User: The target is an outer membrane beta-barrel protein from Vibrio salilacus: MTQLSSKLFALGLIAASFSSFSANAGNTNDYFLGFDLGARISGQMDTYDSEFGSNKQDLRASLVYGVRGGAIVNNTHKFSIGYDHGRLIYEHNNPDDADINTVFGKYDYIVPISKNLGWTIGGKLGYEMFSDNDGNYKELNGIVVGAQTGLTYRLADDLSVGTEFSYLHHTREFEVNNEYGSASMKLDDETLIMTNVEYHF

The starting design is a 72-residue minibinder: KKKKKKKKLAKVRIKAKKNAKLIKAASNEGNSPMVSHIIKLNALQYLNDDDDDDDDDDVKELVKYIDSLASQ

Folding the sequences together gives this model.
């Protein structure tokens, strides 16, 4: 069995689990697969050392994209699992950039505004993994928590589009303390603006 | 302007040199590259705070200097 077959089998088990739960509850269920595209809005990396003190390193707005999948139960409860890819880019002359890869789960509550339009509000929990040429940024790997709000519009029975504003809190801080001084680094809270397209089945 | 910039660059190098023992001590835990990276980020920010345009050569020399502290 190839790695691809194993990954497809695991996704099938997750989807089957959602279907079994929903069928047992007698709910109306709406499953989806989707694509995300958006941006990390200007953020800051907090840096400290005992000689230069505390600084905020400005980050450039950067592209984020990924995939999502999940289920909507009773047209109200939206559960998502997904993966995003983005980049950490410093605004000024700085040594290195990094890639950020995040696996996440989301819950959104859907408030109907009209027949095809809904307002969403919810929360997000993920694990982000940093990658760079020198291997420094892996020290910032950790849990990210967030909240989001947005709009979803059902274009057809099987197709929806949406927008989302997210606020993310990064929980990991790198820190070294010794007899000669200290240094620390933490990615400050971030804002994302995302657009999605979802196929429903 | 030129004299002030040269004096500021020298001050930044002195501050970075004071971190040399921190960098070396962090290497015992495998943290020296990240500590050096933090110090580079802070040093470059300090150099930019005066709203002066920095010469690319000055930035490259400062980065090279801070990297040399990690290998001492």
């Amino acid at each position: 069995m190839t790695q691809l077959s194993s990954k497809l089998f695991a996704l099938g088990l997750i989807a089957a689990s959602f279907s079994s739960f929903s069928a047992n509850a007698g709910n109306t269920n709406d499953y989806f697969l989707g694509f995300d595209l958006g941006a990390r809005i200007s953020g800051q990396m907090d840096t400290y050392d005992s000689e230069f003190g505390s600084n905020k390193q400005d980050l450039r707005a950067s592209l984020v994209y990924g995939v999502r999948g999940g289920a909507i139960v009773n047209n109200t409860h939206k559960f998502s699992i997904g993966y995003d890819h983005g980049r950490l880019i410093y605004e000024h002359n700085n040594p290195d950039d990094a890639d950020i890869n995040t696996v996440f789960g989301k819950y959104d509550y859907i408030v109907p505004i009209s027949k095809n339009l809904g307002w969403t509000i919810g929360g997000k929990l993920g694990y982000e993994m940093f990658s760079d040429n020198d291997g420094n940024y892996k020290e910032l790997n950790g849990i990210v928590v967030g909240a989001q709000t947005g709009l979803t519009y059902r274009l057809a029975d099987d197709l929806s589009v949406g927008t989302e504003f997210s606020y993310l809190h990064h929980t990991r801080e790198f820190e070294v303390n010794n007899e000669y001084g200290s240094a620390s680094m933490k990615l400050d809270d971030e804002t994302l603006i995302m657009t999605n397209v979802e196929y429903h089945f | 302007k030129k004299k002030k910039k040269k004096k500021k660059l020298a001050k930044v190098r002195i501050k970075a040199k004071k971190n040399a023992k921190l960098i070396k001590a962090a290497s015992n835990e495998g943290n020296s590259p990240m500590v050096s990276h933090i110090i580079k980020l802070n040093a470059l920010q300090y150099l930019n705070d005066d709203d002066d345009d920095d010469d690319d050569d000055d930035v490259k020399e400062l980065v090279k200097y801070i990297d040399s502290l990690a290998s001492q």

Where do they meet?

Reply: The binder's first two helices lie against target strands and loops around Asp49, Glu51 and Phe52, and from Phe174 to Met185. The second helix also reaches target Pro95 and Tyr137. All structures and outcomes here are computed, not measured.

User: Is the first round, L22A with A25I, favourable for binding?

Reply: No, it is predicted to be strongly unfavourable. Binder Ala22 touches target Tyr180 but gives up leucine's contacts with Gly181 and Ser182. Binder Ile25 adds target Asn178, apparently too little compensation. The starting design remains the baseline.

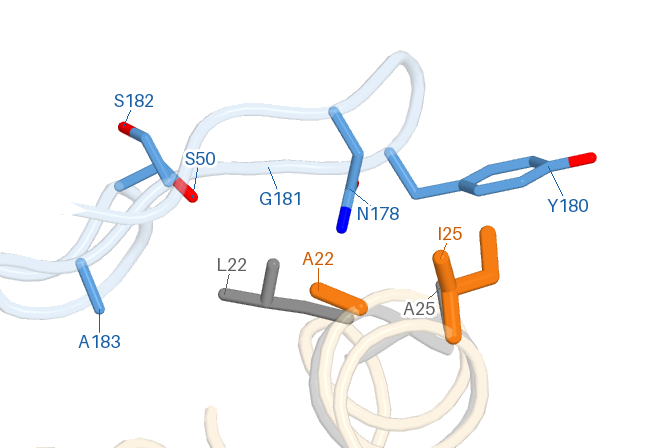
L22A and A25I near target Tyr180 and Gly181, with old side chains gray, new ones orange and target residues blue. Dashes in these pictures mark polar contacts in a single prediction; a bond that most other predictions lack is treated as absent in the text.

User: What do V12M and N19E do to the interaction?

Reply: They loosen it in the prediction. Binder Met12 still touches target Phe52, but binder Glu19 replaces a hydrogen bond to target Asp49 with a nearby negative charge. Repulsion plausibly outweighs its new bond to the target's Ser50 backbone.

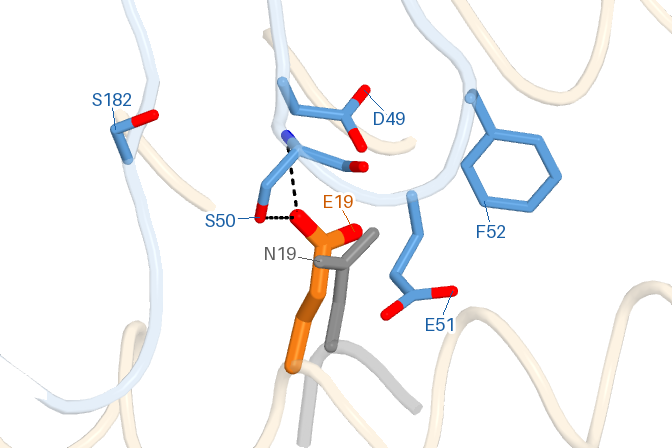
N19E beside target Asp49, Ser50 and Glu51.

User: Do L22F and A25W cost us anything?

Reply: No, they gain predicted binding and become the baseline. Binder Phe22 keeps target Gly181 and Ser182 and adds Val176, Tyr180 and Ala183. Binder Trp25 extends from target Tyr180 to Val176. The broad rings probably bury more of this largely nonpolar patch, though their shares cannot be separated.

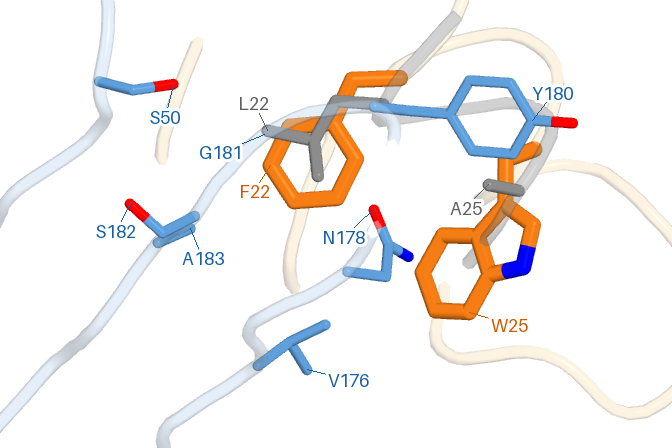
L22F and A25W by target Val176 and Tyr180.

User: Tighter or looser after N19F and M34P?

Reply: Much looser, by prediction, and the binder has no reliable placement. Phenylalanine cannot make binder Asn19's hydrogen bond to target Asp49. Proline removes the flexible methionine touching target Tyr137, Phe174 and Met185, and may distort the second helix.

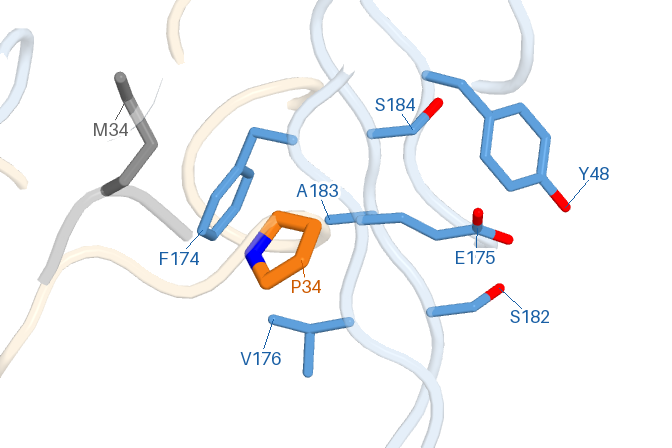
M34P laid onto the earlier design's pose, near target Phe174 and Val176.

User: Is binding preserved, improved or reduced following N19Q and L44I?

Reply: Improved, in the model, so both join the baseline. Binder Gln19 retains the hydrogen bond to target Asp49. Binder Ile44 rests against target Pro95, a nonpolar partner, where leucine only grazed Asn93. Binder Lys15 and Lys18 also form salt bridges with target Glu51. Either edit could be responsible.

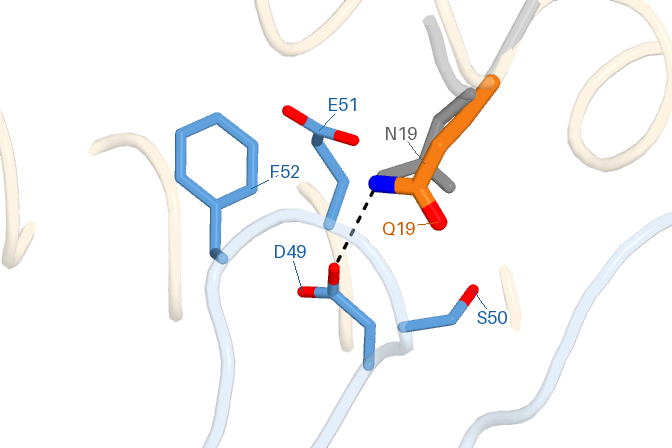
N19Q beside target Asp49 and Glu51.

User: K15L and F22W: keep or toss?

Reply: Toss; predicted binding worsens. Binder Leu15 still touches target Glu51 and Phe52 but cannot form a salt bridge. Binder Trp22 trades target Ala183 for Asn178, and binder Trp25 loses target Val176, suggesting that the larger ring fits less well.

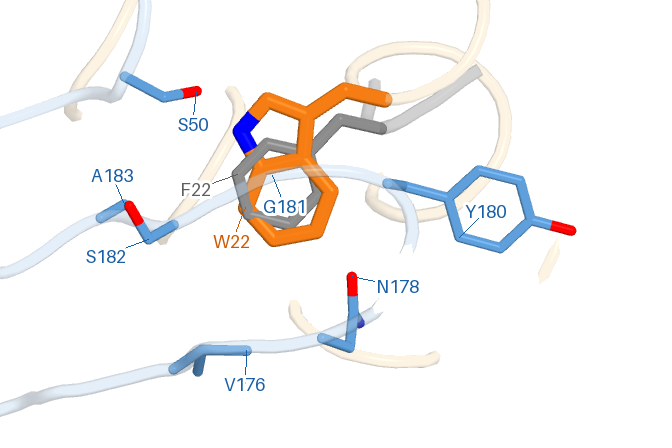
F22W near target Val176, Asn178 and Ala183.

User: Are V12S and L41M favourable?

Reply: No, the prediction is far poorer. Binder Ser12 loses valine's contact with target Phe52, and binder Lys15 loses both Phe52 and Glu51. Binder Met41 keeps target Tyr90 and swaps Asn94 for Thr47, Gln57 and Met185. Its wider reach does not rescue the pair, perhaps because the first helix is less well anchored.

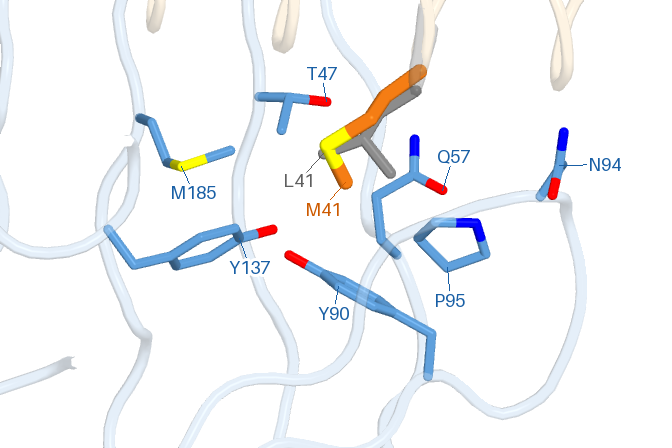
L41M among target Thr47, Gln57, Tyr90 and Met185.

User: What happens to the interaction with K21H and F22L?

Reply: It is modelled as looser. Binder His21 touches target Tyr180 as lysine does, while binder Leu22 falls short of target Val176 and Ala183. That fits the idea that phenylalanine's breadth matters.

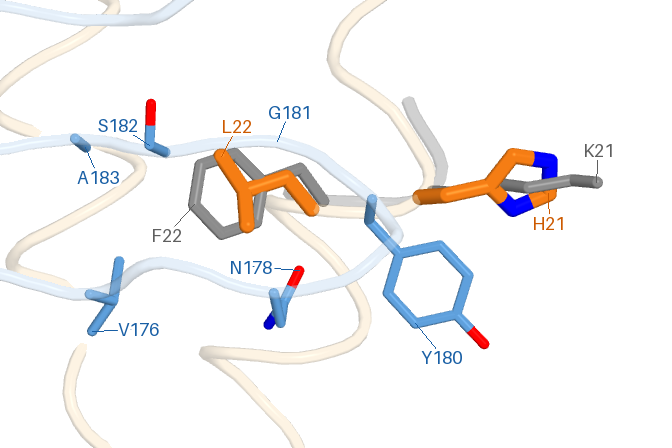
K21H and F22L near target Val176, Tyr180 and Ala183.

User: Is there a cost to P33H and D56N?

Reply: Yes, predicted binding is lost. Binder His33 only brushes target Asp134 and Asn136, adding little over proline. Binder Asn56, in the third helix, drops aspartate's hydrogen bond to target Asn93, possibly because a neutral amide is a weaker acceptor.

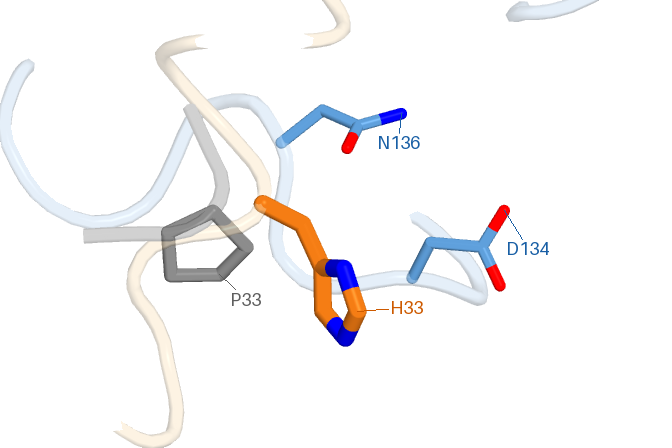
P33H near target Asp134 and Asn136.

User: Tighter or looser with Q19F and H37L?

Reply: Looser, as computed. Binder Phe19 still lies against target Asp49, and binder Leu37 against target Tyr137, but both hydrogen bonds are gone. Leucine's added contact with target Met185 seemingly cannot replace those polar pairings.

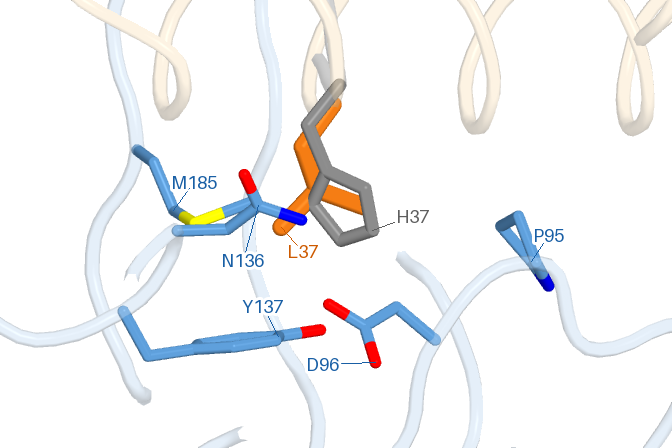
H37L near target Tyr137 and Met185.

User: How does binding fare following Q19R and Q45N?

Reply: It is predicted to be reduced, although the new contacts look attractive. Binder Arg19 bonds to target Ser50 and forms a salt bridge with Glu51, and binder Asn45 hydrogen-bonds to target Asn55. However, the bond from binder position 19 to target Asp49 disappears, as does binder Lys18's salt bridge. Arginine may simply compete for Glu51.

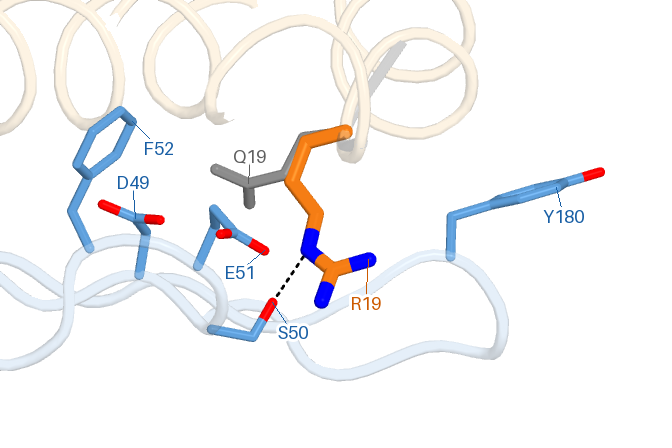
Q19R beside target Asp49, Ser50 and Glu51.

User: Keep or toss A16Q with I39V?

Reply: Toss; modelled binding worsens sharply. Binder Val39 retains isoleucine's partners, target Asp49 and Phe52. Binder Gln16 loses Phe52, as do binder Val12 and Lys15, so the longer polar side chain may push the helix off that ring.

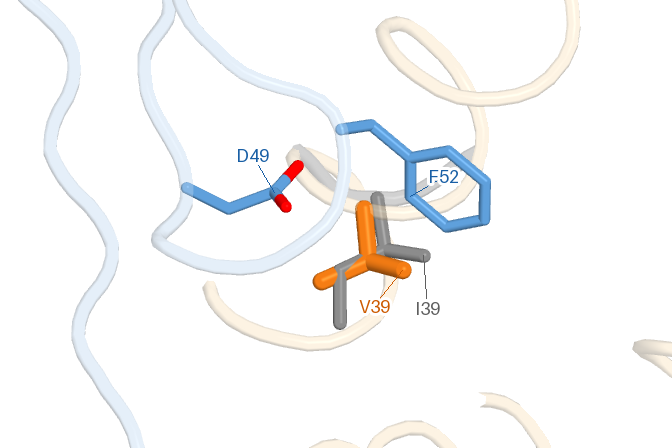
I39V beside target Asp49 and Phe52.

User: Would F22N and D56E be favourable?

Reply: No, they are expected to be very unfavourable. Binder Asn22 hydrogen-bonds to target Asn178 but abandons Val176, Ser182 and Ala183, probably a poor trade for aromatic burial. Binder Glu56 keeps its charge yet loses target Asn93, hinting that length matters there too.

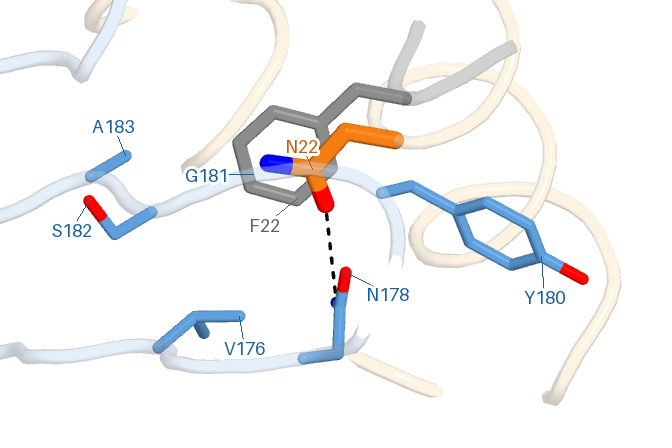
F22N near target Asn178, Tyr180 and Gly181.

User: What do H37F and I38F do?

Reply: They loosen the predicted interaction greatly. Binder Phe37 touches target Tyr137 without histidine's hydrogen bond. Binder Phe38 leaves target Phe174, Ala183 and Ser184 for Met45, Thr47 and Tyr137, suggesting that the ring cannot fit where isoleucine sits.

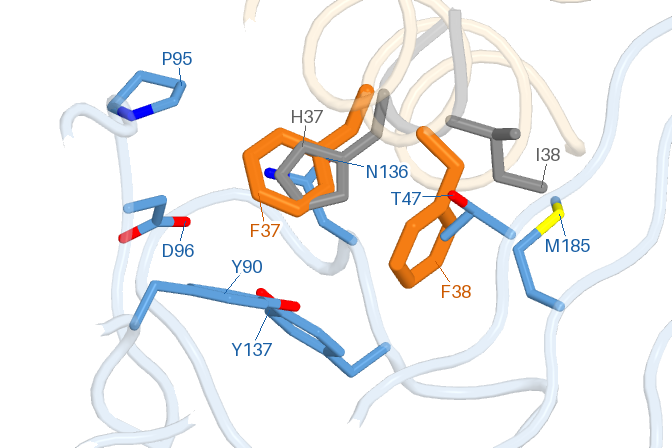
H37F and I38F near target Thr47, Tyr137 and Met185.

User: Do we lose anything with K21E and A43I?

Reply: Yes, a great deal of predicted binding. Binder Glu21 still touches target Tyr180, and binder Ile43 target Phe52, so their own contacts do not explain it. Both lysine salt bridges to target Glu51 vanish; the added negative charge or the bulk against Phe52 could be the cause.

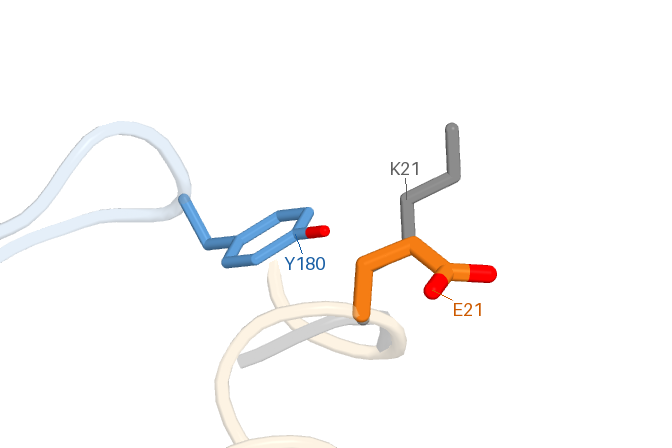
K21E beside target Tyr180.

User: Tighter or looser after K15F and Q19T?

Reply: Looser, the model predicts. Binder Phe15 keeps target Phe52 but loses Glu51 and the salt bridge. Binder Thr19 touches target Glu51 but seems too short to bond to Asp49.

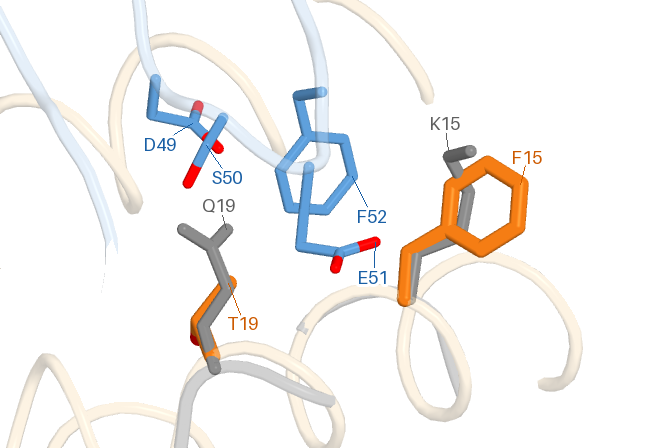
K15F and Q19T by target Asp49, Glu51 and Phe52.

User: Where does binding stand following K15P and V59A?

Reply: Greatly reduced, in the prediction. Binder Pro15 makes no lasting target contact, while binder Val12 loses target Phe52 and binder Gln19 its bond to target Asp49. Proline probably disrupts the first helix. Binder Ala59 gives up only a faint touch on target Asn93.

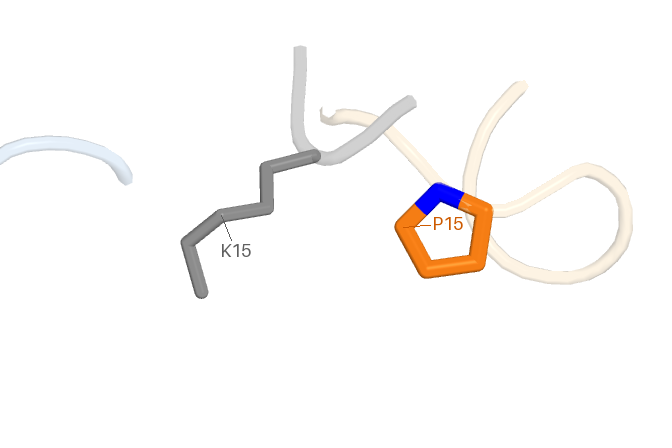
K15P with the old binder laid onto the new pose, where no target residue is close enough to draw.

User: Which design comes out best overall?

Reply: The baseline carrying N19Q, L22F, A25W and L44I, predicted to bind better than the start and with a confidently modelled interface: KKKKKKKKLAKVRIKAKKQAKFIKWASNEGNSPMVSHIIKLNAIQYLNDDDDDDDDDDVKELVKYIDSLASQ

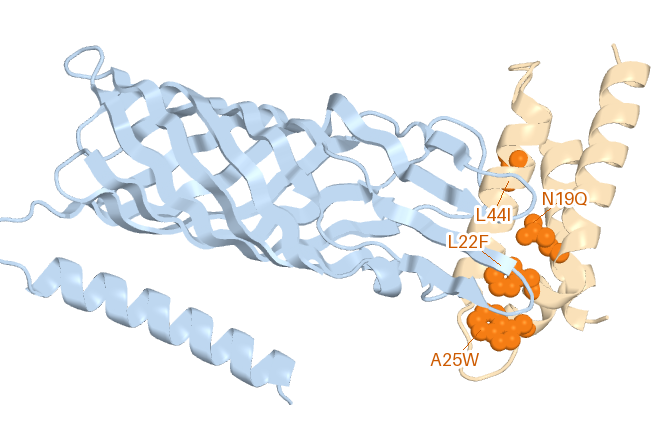
The whole final complex, target pale blue and binder pale orange, with side chains that differ from the start as orange spheres.

User: What does this target want from a binder?

Reply: The predictions favour aromatic cover for target Val176 and Tyr180 through Ala183, supplied by binder Phe22 and Trp25. Around target Phe52 they favour compact nonpolar residues: binder Val12, Ala16 and Ala43. The acidic edge suits binder Lys15 and Lys18 at target Glu51, and a neutral amide, binder Gln19, at target Asp49.

Along the binder's second helix, Met34 and Ile38 cover target Phe174 and Met185, and Ile44 meets target Pro95. Hydrogen bonds link binder His37 to target Tyr137 and binder Asp56 to target Asn93. Binder Asn42 bonds to target Thr47, Asp49, Asn55 and Gln57, though it is never varied.

The predictions argue against prolines at binder positions 15 and 34, an acid facing target Asp49, smaller residues or tryptophan at binder position 22, extra bulk at 16, 38 or 43, and replacing polar partners with greasy ones. Since every round pairs edits, these single-position preferences remain inferences.